# Nanobody design against mitochondrial aspartate aminotransferase

Target, mitochondrial aspartate aminotransferase (possibly a single domain): MADRIISMRQSLVQLLAKEGSQRDWSHIVNQIGMFCFSGLTPEQVDRLTQDYSIYLTRDGRISIAGLSSSNVHHLAHAMHQVTK

Starting nanobody, numbered sequentially along the chain: QVQLQESGGGLVQAGGSLRLSCAASGSIFPILLMGWYRQAPGKQRELVAHSEIGGYTNYADSVKGRFTISRDNAKNTVYLQMNSLKPEDTAVYYCNALAEPRPLHLEEYWGQGTQVTVSS

Backbone model:
Amino acid sequence: MADRIISMRQSLVQLLAKEGSQRDWSHIVNQIGMFCFSGLTPEQVDRLTQDYSIYLTRDGRISIAGLSSSNVHHLAHAMHQVTK
Amino acid sequence: QVQLQESGGGLVQAGGSLRLSCAASGSIFPILLMGWYRQAPGKQRELVAHSEIGGYTNYADSVKGRFTISRDNAKNTVYLQMNSLKPEDTAVYYCNALAEPRPLHLEEYWGQGTQVTVSS
């Protein structure tokens, strides 16, 4: 379980870089637990919901436990689009 | 339709203790995270502590060593033991809970808040 969470955090950061993001996302791999404070603003969170059907908390927490190979590319793409 | 019921707030002298409780009812999904936020007048709501269903806990720096969060998963209840209280801990304390009915679809729930007032 913990290994999968670590692997998903690493995959998300790698995919953000692959999308072309130049932001520092190192906090995603440095946090522990099932959730991640993304650093997104409430407005960016709203865009994730409206445009990508991704539902974070208002303060920008992401469910890492909900990540899998089937959705992590979608999340990375969306996060780059709302932060670029 | 998750409902969160807080209890345990009140007035206490500086250096004293309080224990907050919050029970969640009505959830048909596991509640993955329960925690506490607080908001003082004129300030933004801030995280105090949260506890994941798997046991991981996180605390704001300002409360580390003084506050302890614990959780009873069978009762969907979270507790906040607040020791060595200071006047700057005065705030409305809100229970917070997260469920995830579908992947990447967080549902966030809030209690109505309980007042904690610490007199000097």
């Amino acid at each position: 379980m913990a290994d999968r969470i670590i692997s998903m955090r690493q995959s998300l950061v790698q995919l953000l870089a692959k999308e072309g993001s130049q932001r520092d996302w190192s906090h995603i791999v440095n946090q522990i637990g099932m959730f991640c404070f993304s650093g997104l603003t409430p407005e960016q969170v709203d865009r994730l919901t409206q445009d990508y059907s991704i539902y974070l908390t208002r303060d920008g927490r992401i469910s890492i436990a909900g990540l899998s190979s089937s959705n992590v590319h979608h999340l990375a793409h969306a996060m780059h689009q709302v932060t670029k | 339709q998750v409902q969160l019921q807080e209890s345990g707030g009140g007035l206490v002298q500086a250096g004293g203790s309080l224990r907050l409780s919050c029970a969640a009812s009505g959830s048909i999904f596991p509640i993955l995270l329960m925690g506490w936020y607080r908001q003082a007048p004129g300030k933004q709501r801030e995280l105090v502590a949260h506890s994941e269903i798997g046991g991981y806990t996180n605390y704001a720096d300002s409360v580390k060593g003084r506050f302890t969060i614990s959780r009873d998963n069978a009762k969907n209840t979270v507790y906040l033991q607040m020791n060595s209280l200071k006047p700057e801990d005065t705030a409305v304390y809100y229970c917070n809970a997260l469920a995830e009915p579908r992947p990447l679809h967080l549902e966030e729930y809030w209690g109505q808040g309980t007042q904690v007032t610490v007199s000097s």

All structures and effects here come from computational prediction and may differ from real binding.

## 1. Y56S+H105L

Y56S+H105L is predicted to bind worse than the starting design, which remains the reference (the best design so far). In CDR2, Y56 lies against target loop residues I32 and G33, while the small serine finds no lasting contact. In CDR3, L105 keeps the histidine's contact with target Y55 and adds L56, but binder N96 loses its hydrogen bond to target R61. The lost loop packing is a plausible cost, though neither change is tested alone.

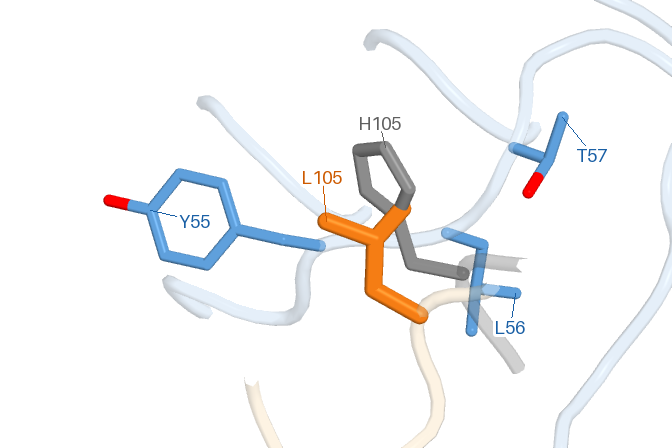
H105L beside target Y55, L56 and T57, with the old binder laid onto the new pose, the old side chain gray, the new one orange and target residues blue. In every panel, a dashed line is a polar contact in that particular model; the description keeps to bonds found in a majority of the models.

## 2. E52L

E52L lowers predicted affinity and is dropped. The CDR2 glutamate rests on target G33, M34 and F35 and hydrogen-bonds to the M34 backbone. Leucine only touches M34, and framework Y37 also loses its hydrogen bonds to target D59 and R61. Exposed target backbone probably needs a polar partner here.

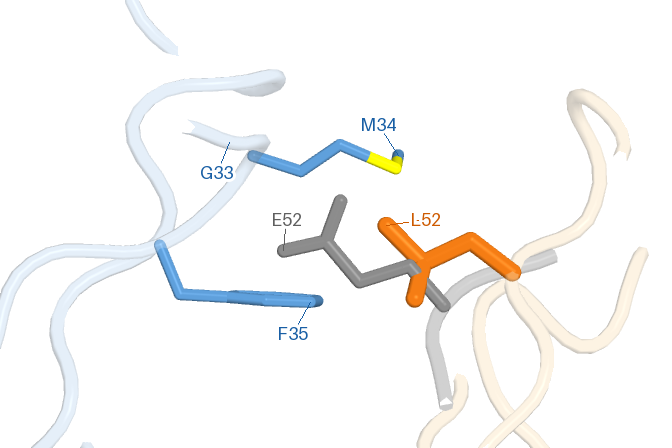
E52L with target G33, M34 and F35.

## 3. I28T+E52D

I28T+E52D is predicted to impair binding, so the reference stands. CDR1 position 28 has no stable target contact with either side chain. D52 keeps the hydrogen bond and packing at target M34 but, being shorter, no longer reaches G33 or F35. Binder Y37 and N96 lose hydrogen bonds to target D59 and R61, respectively. Either change could be responsible.

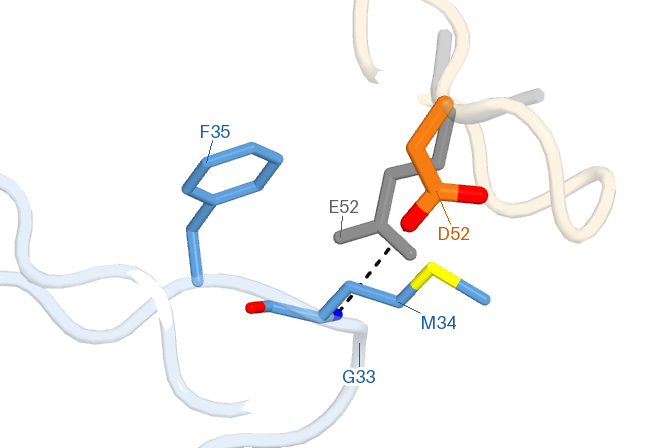
E52D with target G33, M34 and F35.

## 4. E52W+L104R

With E52W+L104R, predicted affinity falls sharply, and neither change is kept. The mutant cannot be placed reliably on the target, so its contacts are unknown. Tryptophan replaces the acid that bonds to the target M34 backbone, and arginine replaces a CDR3 leucine resting on target L67 and N71. Excess bulk at either site could be to blame.

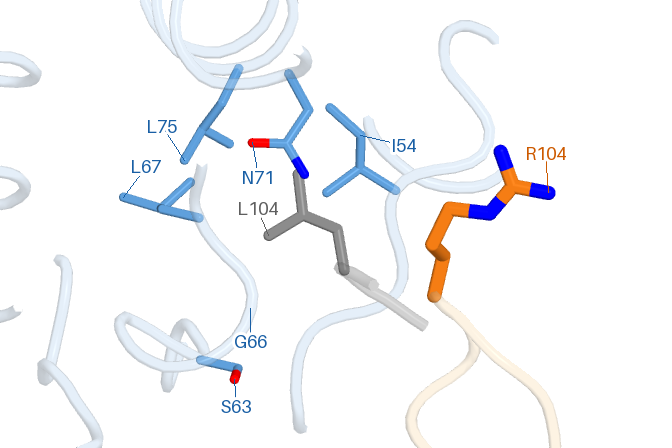
L104R laid onto the earlier design's pose, near target I54, L67, N71 and L75.

## 5. L106Y

L106Y is predicted to bind worse and is set aside. In CDR3, L106 touches target F35, L56 and S63 and forms a backbone-to-backbone hydrogen bond with Y55. Tyrosine keeps that bond, adds packing on target Y55 and I62 and bonds to the S63 backbone, but leaves F35. The added contacts do not explain the decline; the large ring may simply fit less comfortably.

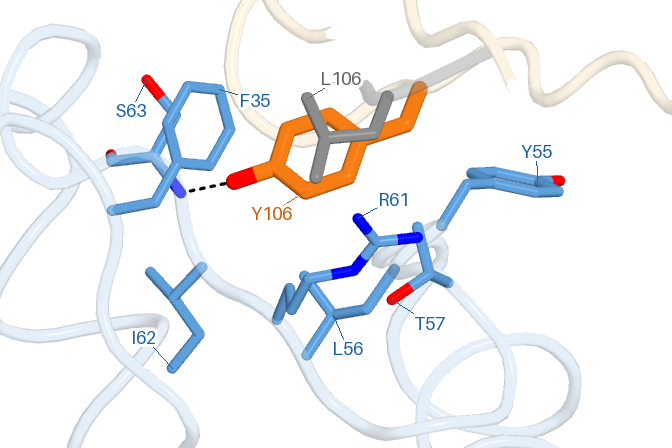
L106Y among target F35, Y55, L56, I62 and S63.

## 6. Y56N+L106P

Predicted affinity falls with Y56N+L106P, and the reference is unchanged. N56 only grazes target G33, where tyrosine covered both I32 and G33. P106 touches target Y55 and T57, but proline has no backbone NH and the hydrogen bond to Y55 disappears. Binder Y37 and N96 also stop bonding to target R61. Any of these losses may contribute.

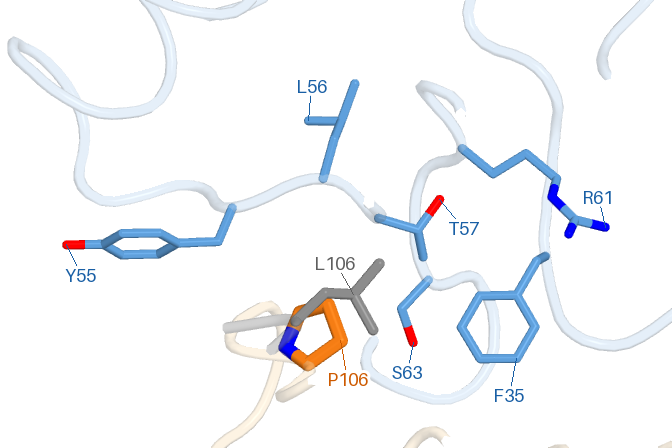
L106P with target F35, Y55, L56 and T57.

## 7. L32Y+E52N

L32Y+E52N is predicted to bind far worse and is discarded. No dependable pose emerges. The mutant puts a larger ring where CDR1 L32 meets target M34 and F35, and removes the charge from binder position 52 beside the same residues. Crowding or a weaker backbone hydrogen bond are possible causes.

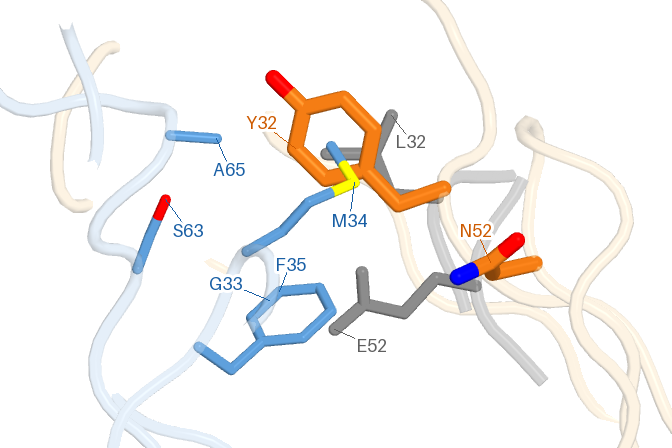
L32Y and E52N near target G33, M34 and F35.

## 8. L32K

L32K is predicted to improve binding and becomes the reference. Lysine gives up the leucine's contact with target M34 but stays on F35, presumably through its aliphatic stem. Binder E52 gains a hydrogen bond to the target F35 backbone, and framework Y37 and L47 now lean on target R61 and F37, respectively, although binder I53 leaves M34. The benefit may come from closer seating on the target strands.

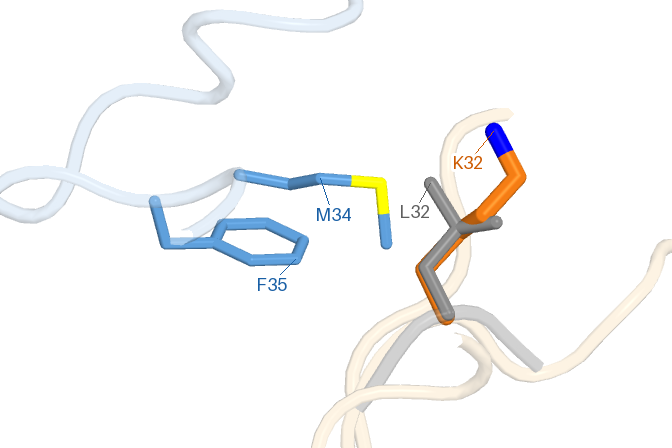
L32K with target M34 and F35.

## 9. N96W+L98Y

N96W+L98Y lowers predicted affinity and is not carried forward. In CDR3, tryptophan forfeits the hydrogen bond from N96 to target R61 and finds no steady partner. Y98 keeps the leucine's contact with target T57 and bonds to the R58 backbone, but loses F35. Binder H50 picks up target R61, while Y37 loses both R61 and D59. The larger rings seem to disturb the network around this arginine.

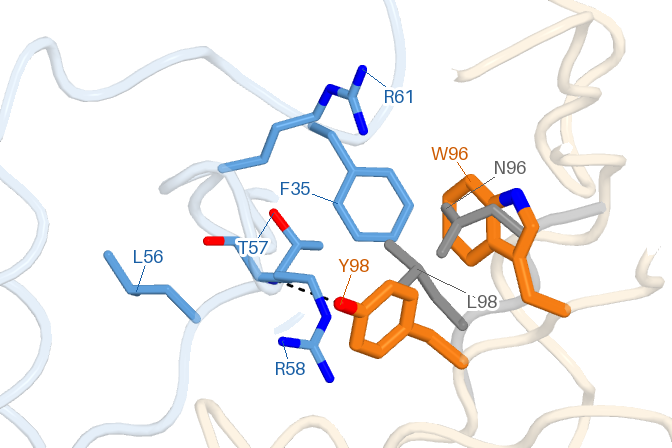
N96W and L98Y near target F35, T57, R58 and R61.

## 10. E52D+L106V

Predicted affinity rises with E52D+L106V, which joins L32K in the reference. D52 holds the hydrogen bond and packing at target M34 but releases G33 and F35. V106 keeps the backbone bond to target Y55 without the leucine's packing on F35 and L56, and binder I53 returns to M34. These mostly reduced contacts do not explain the gain. E52D also appears in mutant 3, with the opposite outcome, so its accompanying changes evidently matter.

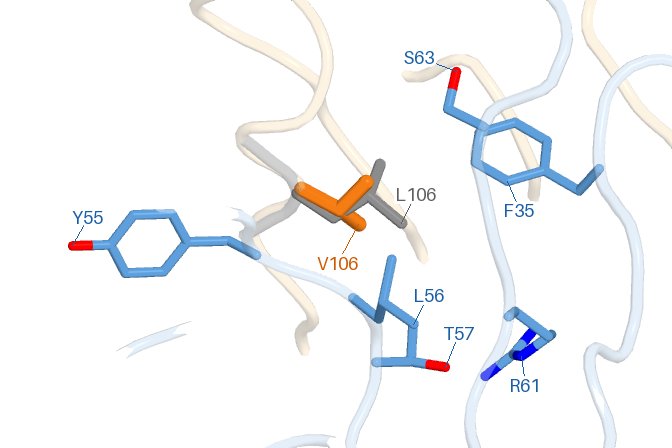
L106V with target F35, Y55 and L56.

## 11. L33E+H50R

L33E+H50R is predicted to bind better, and both changes are kept. In CDR1, E33 preserves the leucine's packing on target F35 and adds a salt bridge to R61. In CDR2, R50 stays against target F37, as histidine did, and reaches the F35 backbone with a hydrogen bond. Binder L98 gains contact with target R61 and V106 with F35 and L56, while Y37 loses its bond to D59. Both new side chains appear to supply polar partners without sacrificing packing.

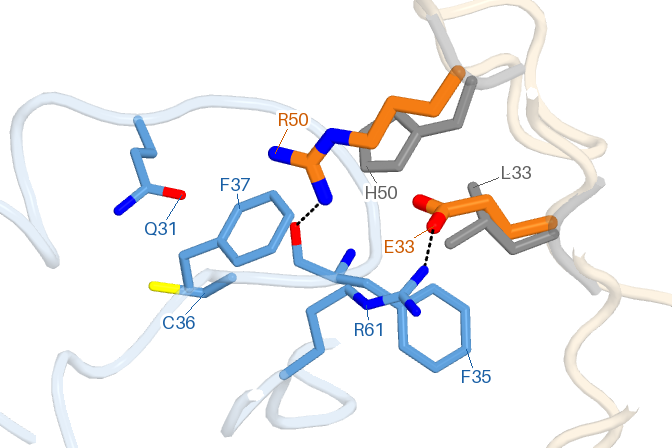
L33E and H50R with target F35, F37 and R61.

## 12. R50H

The reversion R50H is predicted to impair binding, so R50 stays. Histidine still touches target F37 but misses the F35 backbone, and the restored bond from binder Y37 to target D59 does not compensate. This isolates a contribution from arginine, probably its longer reach to the strand.

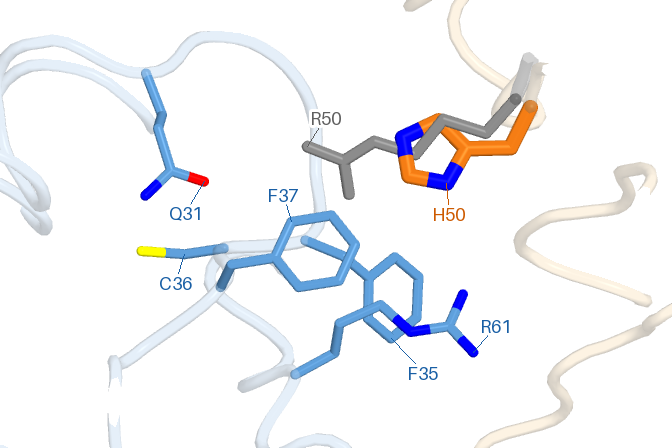
R50H with target F35 and F37.

## 13. I53K

I53K causes a large fall in predicted affinity and is not adopted. Both side chains at this CDR2 position lie against target M34, which binder K32 now touches too. The contacts leave the size of the drop unexplained.

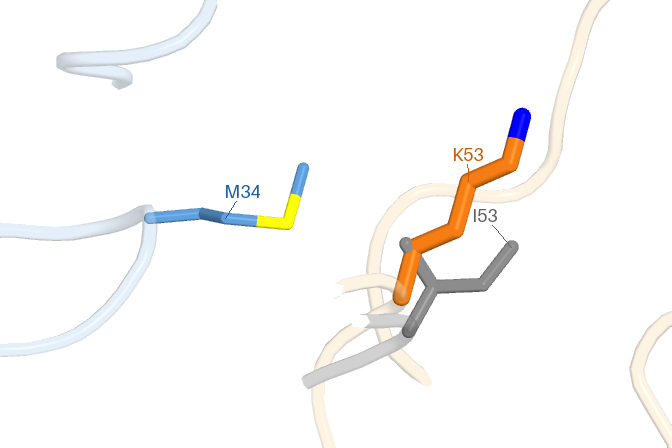
I53K beside target M34.

## 14. I53K+Y56V+A99Q

I53K+Y56V+A99Q is predicted to bind better and becomes the reference. K53 only brushes target M34, while V56 covers target I32 and G33 as tyrosine did, with less bulk. CDR3 position 99 has no stable target contact before or after, and binder Y37 gains packing on target F37. Since I53K alone is strongly unfavorable, Y56V, A99Q or both apparently offset it or change how it fits.

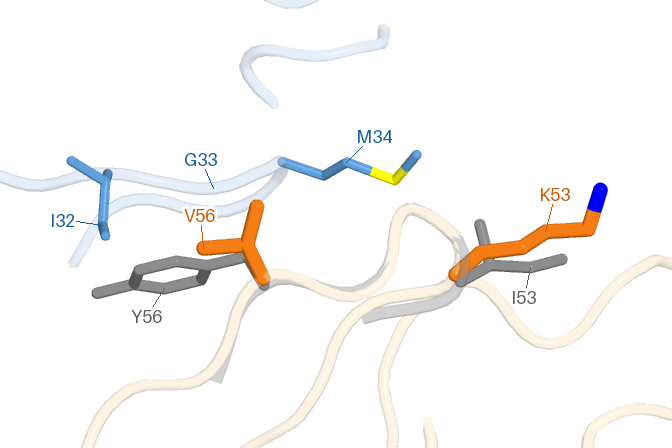
I53K and Y56V with target I32, G33 and M34.

## 15. E33Y

E33Y is predicted to bind far worse, and E33 is retained. The mutant has no trustworthy pose. Tyrosine cannot form the glutamate's salt bridge to target R61 and may crowd F35. The earlier, uncharged L33 supports a bound pose, so lost charge is unlikely to be the whole explanation.

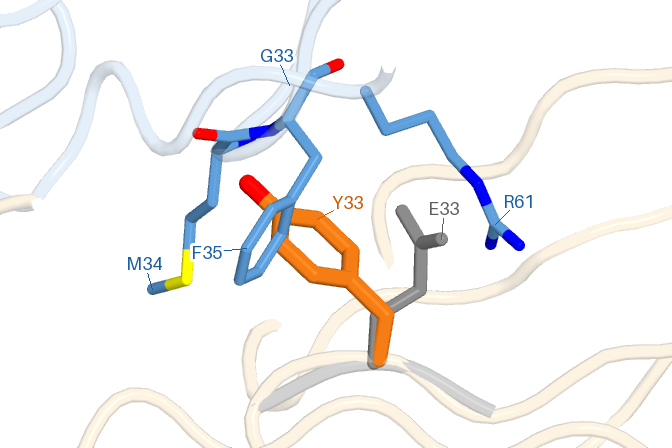
E33Y laid onto the earlier design's pose, near target F35 and R61.

## 16. N58S+E100N

Predicted affinity drops steeply with N58S+E100N, leaving the reference in place. In CDR2, serine loses the faint contact of N58 with target I32. In CDR3, N100 hydrogen-bonds to target S63 just as glutamate did. Nearby, binder L98 leaves target T57, L104 trades L67 for I54, and V106 trades packing on Y55 for S63. A shifted CDR3 may be the cost, but it cannot be assigned to either change.

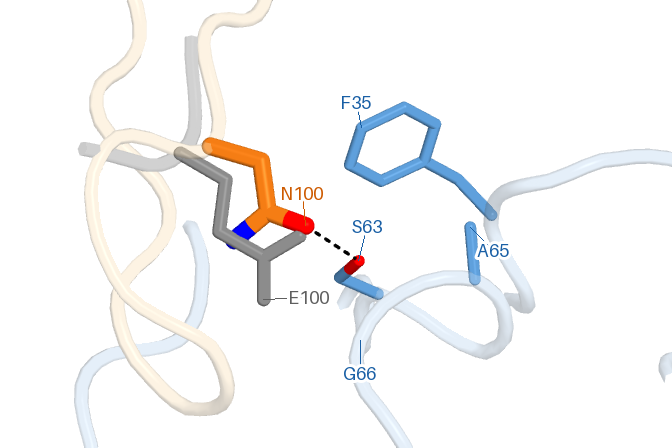
E100N near target S63, A65 and G66.

## 17. N58Y+L104Y

N58Y+L104Y is predicted to impair binding severely, and neither change is kept. The complex is too uncertain for contacts to be read. One tyrosine replaces the asparagine skimming target I32; the other replaces the leucine that rests on target L67 and N71 and pairs its backbone with Y55. As in mutant 4, position 104 may lack room, but both mutants carry a second change.

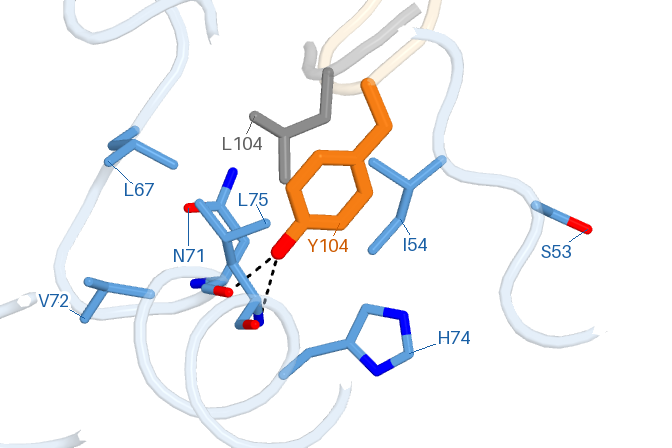
L104Y near target I54, L67, N71 and L75.

## Final design and target preferences

The best design is mutant 14, carrying L32K+L33E+H50R+E52D+I53K+Y56V+A99Q+L106V. It has a confidently modelled interface and is predicted to bind far better than the start.

Final sequence: QVQLQESGGGLVQAGGSLRLSCAASGSIFPIKEMGWYRQAPGKQRELVARSDKGGVTNYADSVKGRFTISRDNAKNTVYLQMNSLKPEDTAVYYCNALQEPRPLHVEEYWGQGTQVTVSS

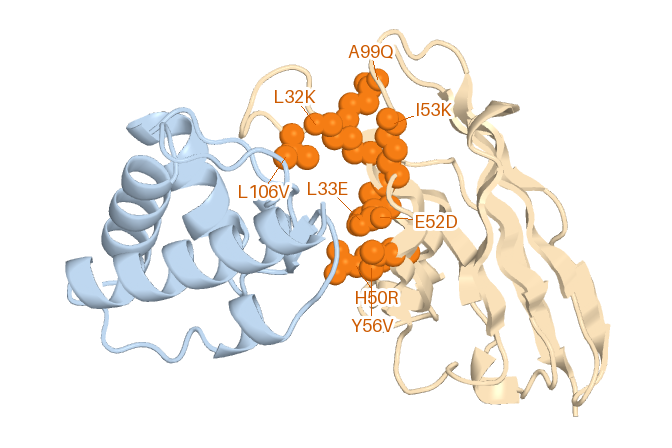
The whole final complex, with the target pale blue, the binder pale orange and side chains that differ from the start as orange spheres.

Around target residues 32–37, the predictions favor packing combined with hydrogen bonds to exposed backbone. Binder K32, E33, L98 and V106 surround target F35, while Y37, L47 and R50 cover F37. Position 50 favors arginine over histidine, and position 52 an acid that bonds to the target M34 backbone. A hydrophobic residue at binder 56, valine or tyrosine, covers target I32 and G33.

At target R61, the favored design offers acids and hydrogen-bond partners: binder E33 and E108 form salt bridges, supported by Y37 and N96. Further along CDR3, it retains E100 against target S63 and aliphatic residues at 104 and 106 whose backbones pair with target Y55.

The predictions disfavor tyrosine at binder 33 or 106, leucine at 52, and I53K on its own. With less certainty, because they occur only in combinations, they also disfavor proline at 106, small polar residues at 56, N58S+E100N, and bulkier replacements at 52, 96, 98 and 104. Extra contacts alone do not ensure higher predicted affinity, and a change can fare differently depending on its partners.